A nanobody against a HicA family toxin

The starting design is a nanobody (VHH) that lies across strand and loop residues of an addiction module toxin of the HicA family, from unclassified Candidatus Rokubacteria.

Target sequence, possibly one domain of the protein: MTPRVPALKPQKVIRTFQNAGYILDHIEGSHYFFTHLRNPAIHFSVPHHSGEMKRSTLAKILKRAKLTLEEFLRHDP

Starting design: EVQLVESGGGLVRAGGSLRLSCAASLRTSSLSDYVMGWFRQDPGKEREFVAAIAWSRGLTSYPDSVKGRFTISKDNARNAVYLQMNNLKPEDTAVYYCAVVVTDRLTREKYSYWGQGTQVTVSS

Structure prediction before any mutation:
């Protein structure tokens, strides 16, 4: 059974990545850019637009972060 | 090539404070950007993220477990970061590692470097 993806606002997505050890590198426009100290080849951005993030957008970000949805949700505050 | 020198660990009672320091020796002009920070590790576990600062913009990152208690800051003149740890708890006991990610200006590749670690022990 696949875990149901909660509806997530960008602020919560950003907080969850920080809990998972991803580092806010810079902010450009509406995008928050992350890197990872243990795997510096990882870099991606999280769009901070009003409203909830689409599931498809989160899935693309998680692929770039090399993080599964299950792993991500474990760091959800 | 980057060398990291950590200091400031020790034994402290629960509720107490410690300040860790980490100085980076940056030996090449081809390194232009970096993020410095701290991880900690209990025996037999993976390293846990504690705090980081992106150098150019001063943006800080913390997990919920330390937010409000720990503060990272930087000193541009010394290429150093400091971790002020307040209201320490027994669960903060760990080896604390300084780390840096640098960007090679020419290749645009990123490299990570780690210190040897400093022990922090919080007694109840």
């Amino acid at each position: 059974m696949t875990p149901r993806v909660p509806a997530l606002k960008p602020q919560k997505v950003i907080r969850t990545f920080q809990n998972a050890g991803y580092i806010l590198d810079h902010i450009e426009g509406s995008h928050y850019f992350f890197t990872h100290l243990r795997n510096p080849a990882i870099h991606f951005s999280v769009p901070h637009h009003s409203g909830e993030m689409k599931r498809s957008t989160l899935a693309k970000i998680l692929k770039r972060a090399k993080l599964t949805l299950e792993e991500f949700l474990r760091h959800d505050p | 090539e980057v060398q990291l020198v950590e200091s400031g660990g020790g034994l402290v009672r629960a509720g107490g404070s410690l300040r860790l320091s980490c100085a980076a020796s940056l030996r090449t002009s081809s390194l232009s950007d970096y993020v410095m920070g701290w991880f900690r590790q209990d025996p037999g576990k993976e390293r846990e993220f504690v705090a980081a600062i992106a150098w150019s913009r001063g943006l800080t990152s913390y997990p919920d477990s330390v937010k409000g208690r720990f503060t990272i800051s930087k000193d541009n003149a010394r290429n150093a970061v400091y971790l002020q740890m307040n209201n320490l708890k027994p669960e903060d006991t760990a080896v604390y590692y300084c780390a840096v990610v640098v960007t090679d200006r020419l290749t645009r590749e990123k490299y990570s470097y780690w210190g040897q670690g400093t022990q922090v022990t919080v007694s109840s």

All structures here are models, and every effect on binding comes from calculation rather than experiment. Residues are numbered sequentially along each chain, not by an antibody scheme.

The binder's Val35, Phe49, Ala52 and Ser61 gather around target Ile23. Target Leu37, Arg38 and Pro40 form a loop patch, met by binder residues including Phe39, Val101, Ser112 and Trp114. Binder Leu59 rests on target Leu24 and His26, while binder Asp64 makes a salt bridge to Arg15 and hydrogen bonds to Asn19 in a target helix.

(1) Swap in isoleucine for Val35 in CDR1 and leucine for Val101 in CDR3, and the nanobody ends up a stronger predicted binder. Residue 35 keeps target Ile23 and trades Leu37 for Asp25, while residue 101 still covers target Leu37 and Pro40. Binder Ser112 gains a hydrogen bond to the backbone of target Leu37. An extra carbon apiece may improve the fit, though neither replacement can be credited alone. This design becomes the current lead.

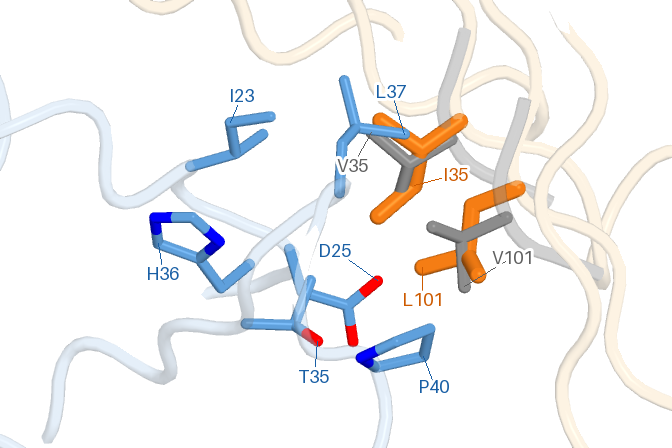
Isoleucine in place of Val35 and leucine in place of Val101, with old side chains gray, new ones orange, and target residues, including Ile23, Asp25, Leu37 and Pro40, blue. The close-ups each come from a single predicted structure, whose polar contacts are dashed; a bond that most other predictions lack is treated as absent in the text.

(2) After tryptophan takes the place of Ile35, the binder is predicted to bind far more loosely. Isoleucine fits against target Ile23 and Asp25, whereas the new design cannot be placed reliably on the target. The double ring is probably too large for this space, and Ile35 stays.

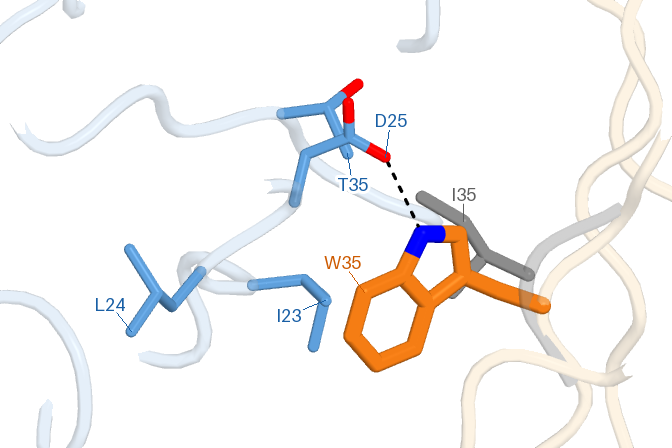
Tryptophan in place of Ile35, near target Ile23, Asp25 and Thr35.

(3) With glutamate in place of Leu101 and tyrosine in place of Ser112, both in CDR3, the binder is expected to hold the target much less firmly. No dependable arrangement emerges. A charge beside nonpolar target Leu37 and Pro40 could be responsible, as could a ring where serine bonds to the backbone. Neither replacement is kept.

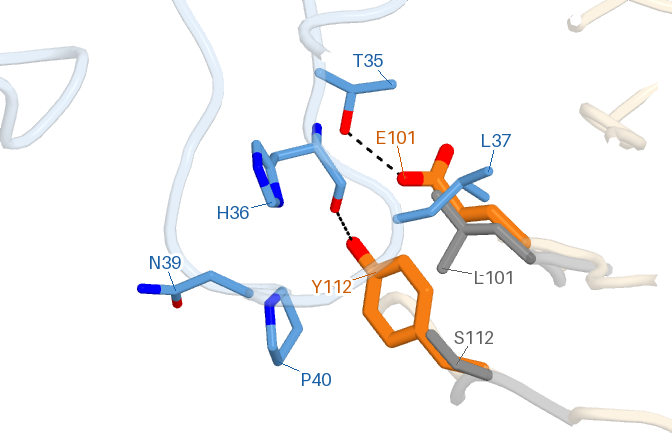
Glutamate in place of Leu101 and tyrosine in place of Ser112, near target Leu37 and Pro40.

(4) The prediction is that valine in place of Leu59, in CDR2, leaves binding about unchanged. Leucine spans target Leu24, His26 and Ile27, while the shorter valine reaches only Leu24. The two outer contacts therefore seem to add little. The current lead retains leucine.

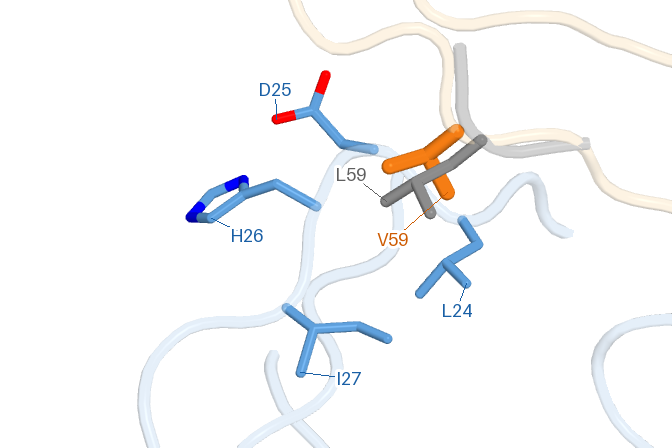
Valine in place of Leu59, beside target Leu24, His26 and Ile27.

(5) For predicted binding, arginine in place of Ile35 with methionine in place of Leu101 is roughly neutral. Arg35 still lies against target Ile23 and now forms a salt bridge with Asp25. Met101 keeps target Pro40 but exchanges Leu37 for Thr35. The charge pair may be offset by the cost of removing water from it, or by the change at 101. The current lead stands.

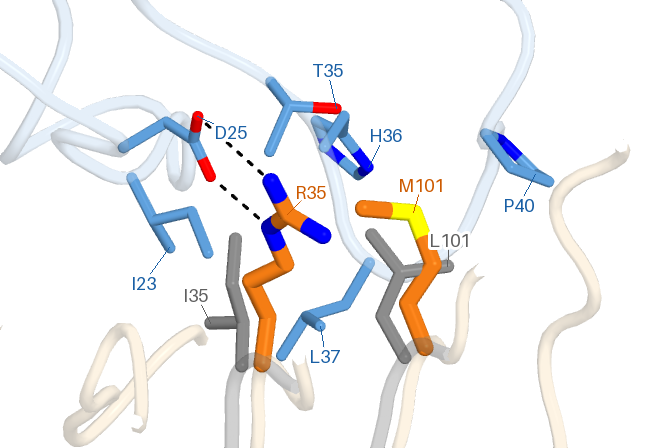
Arginine in place of Ile35 and methionine in place of Leu101, with target Ile23, Asp25, Thr35, Leu37 and Pro40.

(6) The design with glutamine in place of Ser61, in CDR2, and isoleucine in place of Leu101 is expected to bind less avidly than the current lead. Gln61 preserves the hydrogen bond to the backbone of target Leu24, adds one to Gln18, and leans on Ile23 and Leu24. Ile101 adds target Thr35, but binder Leu59 loses target His26 and Ile27. Since a similar loss is tolerated in design 4, the contacts do not readily explain the decline. Both replacements are dropped.

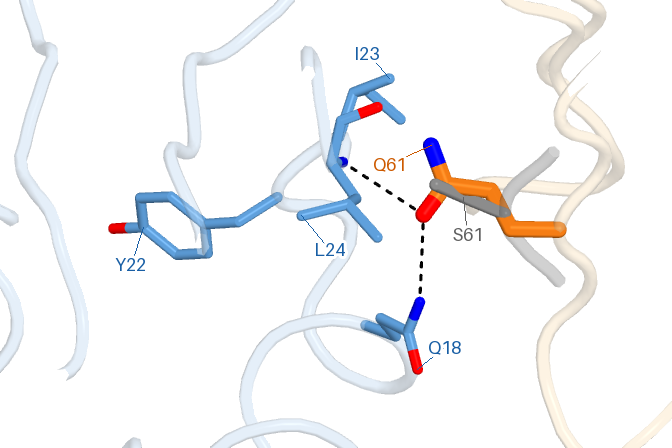
Glutamine in place of Ser61, among target Gln18, Ile23 and Leu24.

(7) Swap in tryptophan for Ser112 and the nanobody ends up a far weaker predicted binder. Serine hydrogen-bonds to the backbone of target Leu37; with tryptophan, the binding geometry becomes uncertain. This single replacement suggests that the loop leaves little room for bulk here. Serine remains.

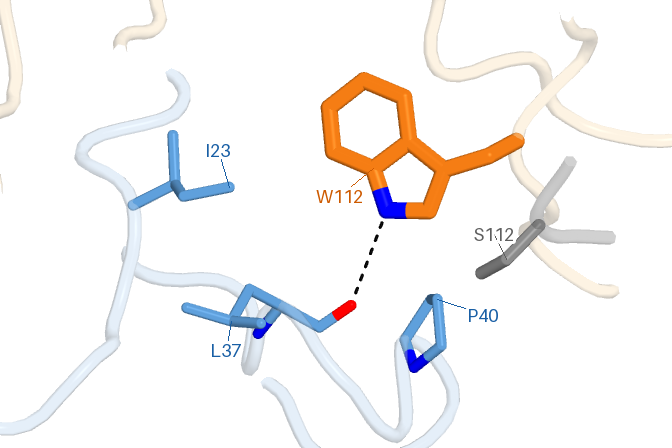
Tryptophan in place of Ser112, with target Ile23, Leu37 and Pro40.

(8) After CDR2 receives tryptophan in place of Ala52 and alanine in place of Arg57, computed binding is much looser. In the current lead, Ala52 meets target Ile23 and Arg57 lies along target His26. The new design yields no trustworthy complex. Crowding at Ile23 is plausible, but cannot be separated from the loss of arginine. The pair is set aside.

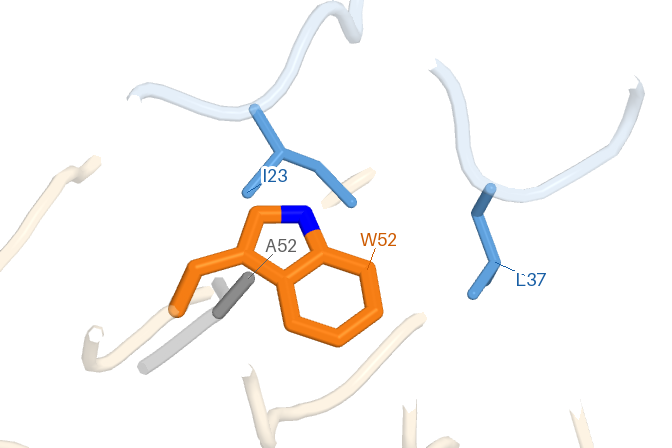
Tryptophan in place of Ala52, near target Ile23 and Leu37.

(9) With lysine in place of Arg57 and glutamine in place of Thr60, both in CDR2, the modelled binder holds the target about as firmly. Lysine only grazes target His26, where arginine makes fuller contact, and residue 60 brushes target Gln18 in either form. Both positions appear peripheral, and the current lead is unchanged.

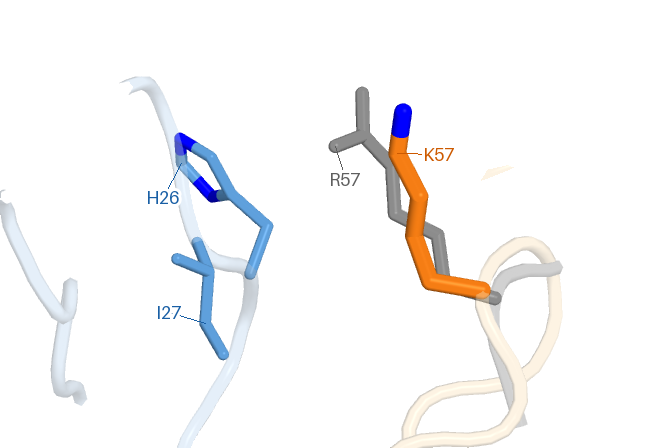
Lysine in place of Arg57, beside target His26 and Ile27.

(10) The prediction is that lysine in place of Tyr111, in CDR3, strengthens binding. Neither side chain touches the target consistently, so direct contacts offer no explanation. An effect on the shape of CDR3 is one possibility. This design becomes the current lead.

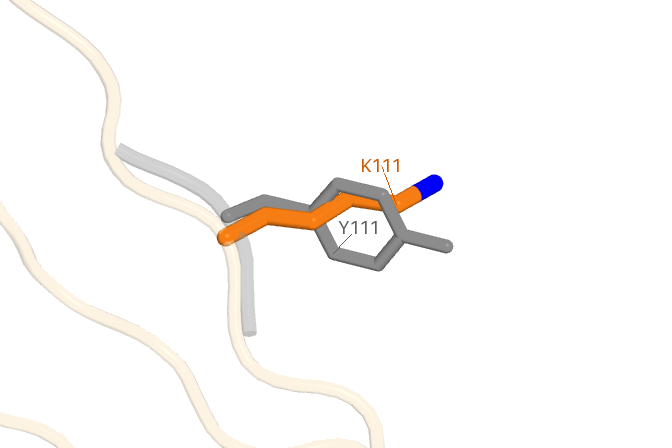
Lysine in place of Tyr111, with no target residue near enough to draw.

(11) For predicted binding, tryptophan in place of Ala99, in CDR3, is severely detrimental. Alanine only just reaches target Leu37, and the tryptophan design finds no convincing placement. A light contact evidently need not mean room for a large ring. Ala99 is retained.

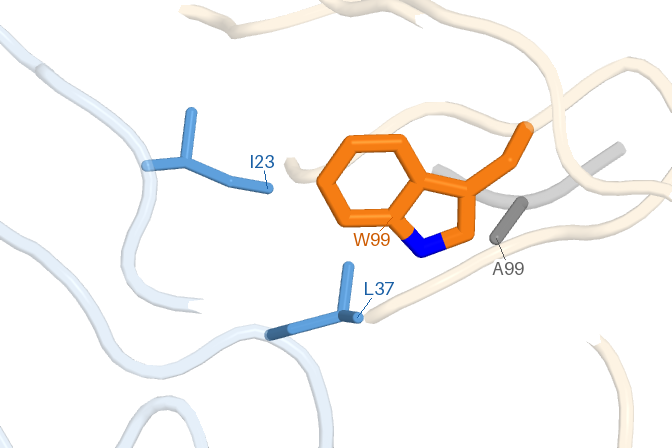
Tryptophan in place of Ala99, near target Ile23 and Leu37.

(12) The design with isoleucine in place of Lys110 and leucine in place of Ser112, both in CDR3, is expected to bind far less avidly than the current lead. Residue 110 meets target Pro40 either way. Leu112 touches target Arg38, but has no hydroxyl, and the hydrogen bond to the Leu37 backbone disappears. Given design 7, position 112 is the likelier cause, although it is not isolated here. Neither replacement is carried forward.

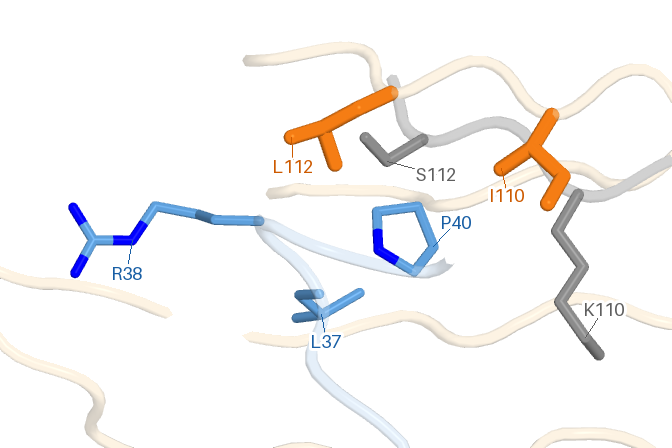
Isoleucine in place of Lys110 and leucine in place of Ser112, with target Leu37, Arg38 and Pro40.

(13) Swap in phenylalanine for Ile35 and the nanobody ends up a weaker predicted binder. The ring keeps target Ile23 and Asp25 and adds Thr35, while binder Phe39 gains target Arg38. Despite these additions, a rigid ring probably fits poorly, consistent with the larger penalty for tryptophan. Isoleucine stays.

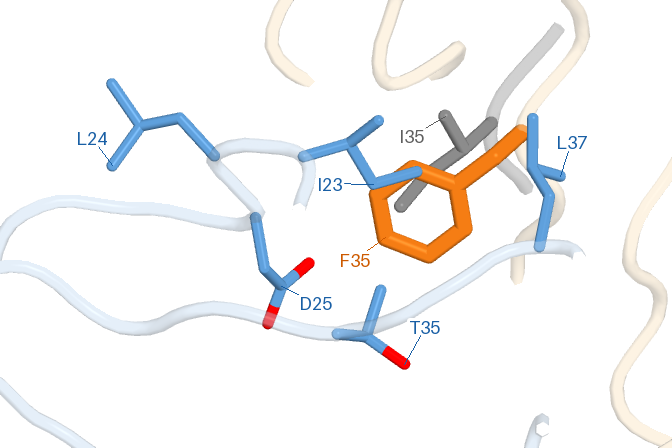
Phenylalanine in place of Ile35, among target Ile23, Asp25 and Thr35.

(14) After CDR1 receives isoleucine in place of Asp33 and arginine in place of Tyr34, the binder is predicted to bind tighter. Asp33 holds a negative charge near target Asp25, and Tyr34 makes no lasting contact. Ile33 removes that like charge without engaging the target itself, and Arg34 forms a salt bridge with Asp25. Reduced repulsion and new attraction may both contribute. This design becomes the current lead.

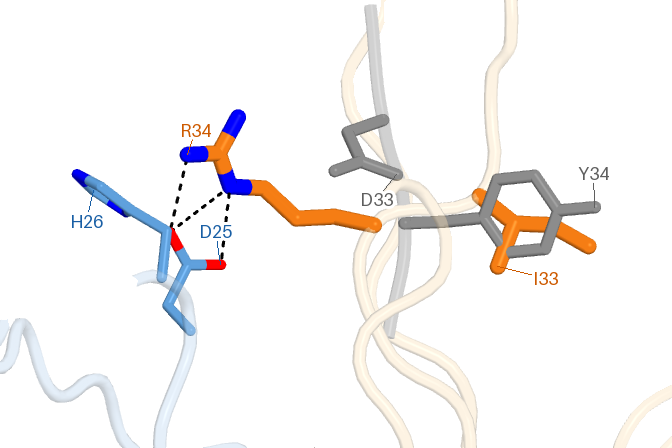
Isoleucine in place of Asp33 and arginine in place of Tyr34, near target Asp25 and His26.

(15) The prediction is that proline in place of Ala54, in CDR2, weakens binding. Both residues rest on target Asp25, but binder Ser61 loses its packing against target Ile23, and binder Leu101 loses target Leu37. Proline's constrained backbone may shift how the nanobody sits. Alanine is kept.

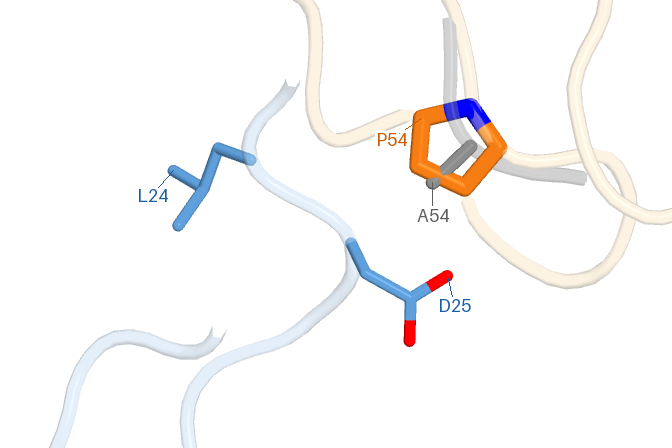
Proline in place of Ala54, beside target Leu24 and Asp25.

(16) With glycine in place of Ile35 and isoleucine in place of Ala99, the modelled binder holds the target much less firmly. Ile99 gains target Leu37 and Arg38, but Gly35 scarcely reaches target Ile23, and binder Phe49 and Ala52 lose it too. The cluster around Ile23 seems to come apart, through either replacement or both. The current lead stands.

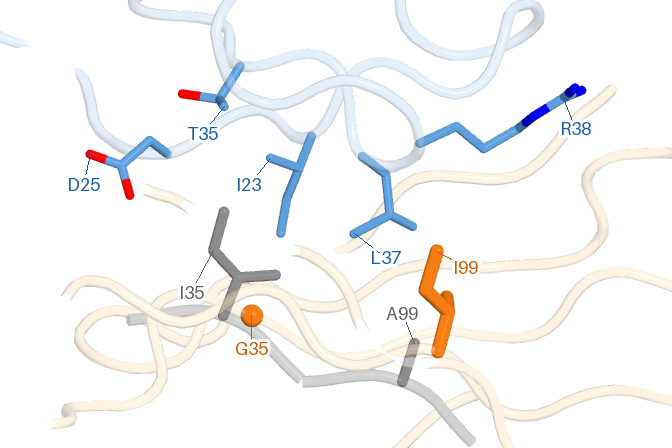
Glycine in place of Ile35 and isoleucine in place of Ala99, with target Ile23, Leu37 and Arg38.

The best design overall is design 14, predicted to bind far better than the start. It carries the new residues Ile33, Arg34, Ile35, Leu101 and Lys111, and its interface is modelled with confidence.

Final design: EVQLVESGGGLVRAGGSLRLSCAASLRTSSLSIRIMGWFRQDPGKEREFVAAIAWSRGLTSYPDSVKGRFTISKDNARNAVYLQMNNLKPEDTAVYYCAVLVTDRLTREKKSYWGQGTQVTVSS

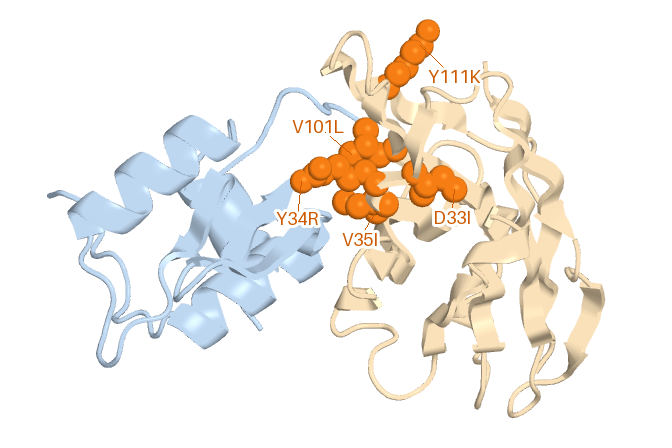
The whole final complex, with the target pale blue, the binder pale orange and side chains that differ from the start as orange spheres.

The predictions favor a binder that covers target Ile23 and the Leu37 to Pro40 loop with medium-sized aliphatic side chains, isoleucine at 35 and leucine at 101, although arginine and methionine together do about as well. They favor serine at binder position 112, bonded to the loop backbone, and a CDR1 that offers target Asp25 a positive charge at 34 with no acid at 33. Lysine at 111 is also preferred, for reasons the contacts do not show.

Binder Phe39, Phe49, Asp64 and Trp114 support the modelled interface but are untested, and Ser61 bonds to the target strand. Binder positions 57, 59 and 60 tolerate modest changes. The predictions disfavor aromatic rings at 35, tryptophan at 99 or 112, and proline at 54. Paired replacements also warn, less certainly, against glycine at 35, tryptophan at 52, isoleucine at 99, glutamate at 101, and leucine or tyrosine at 112.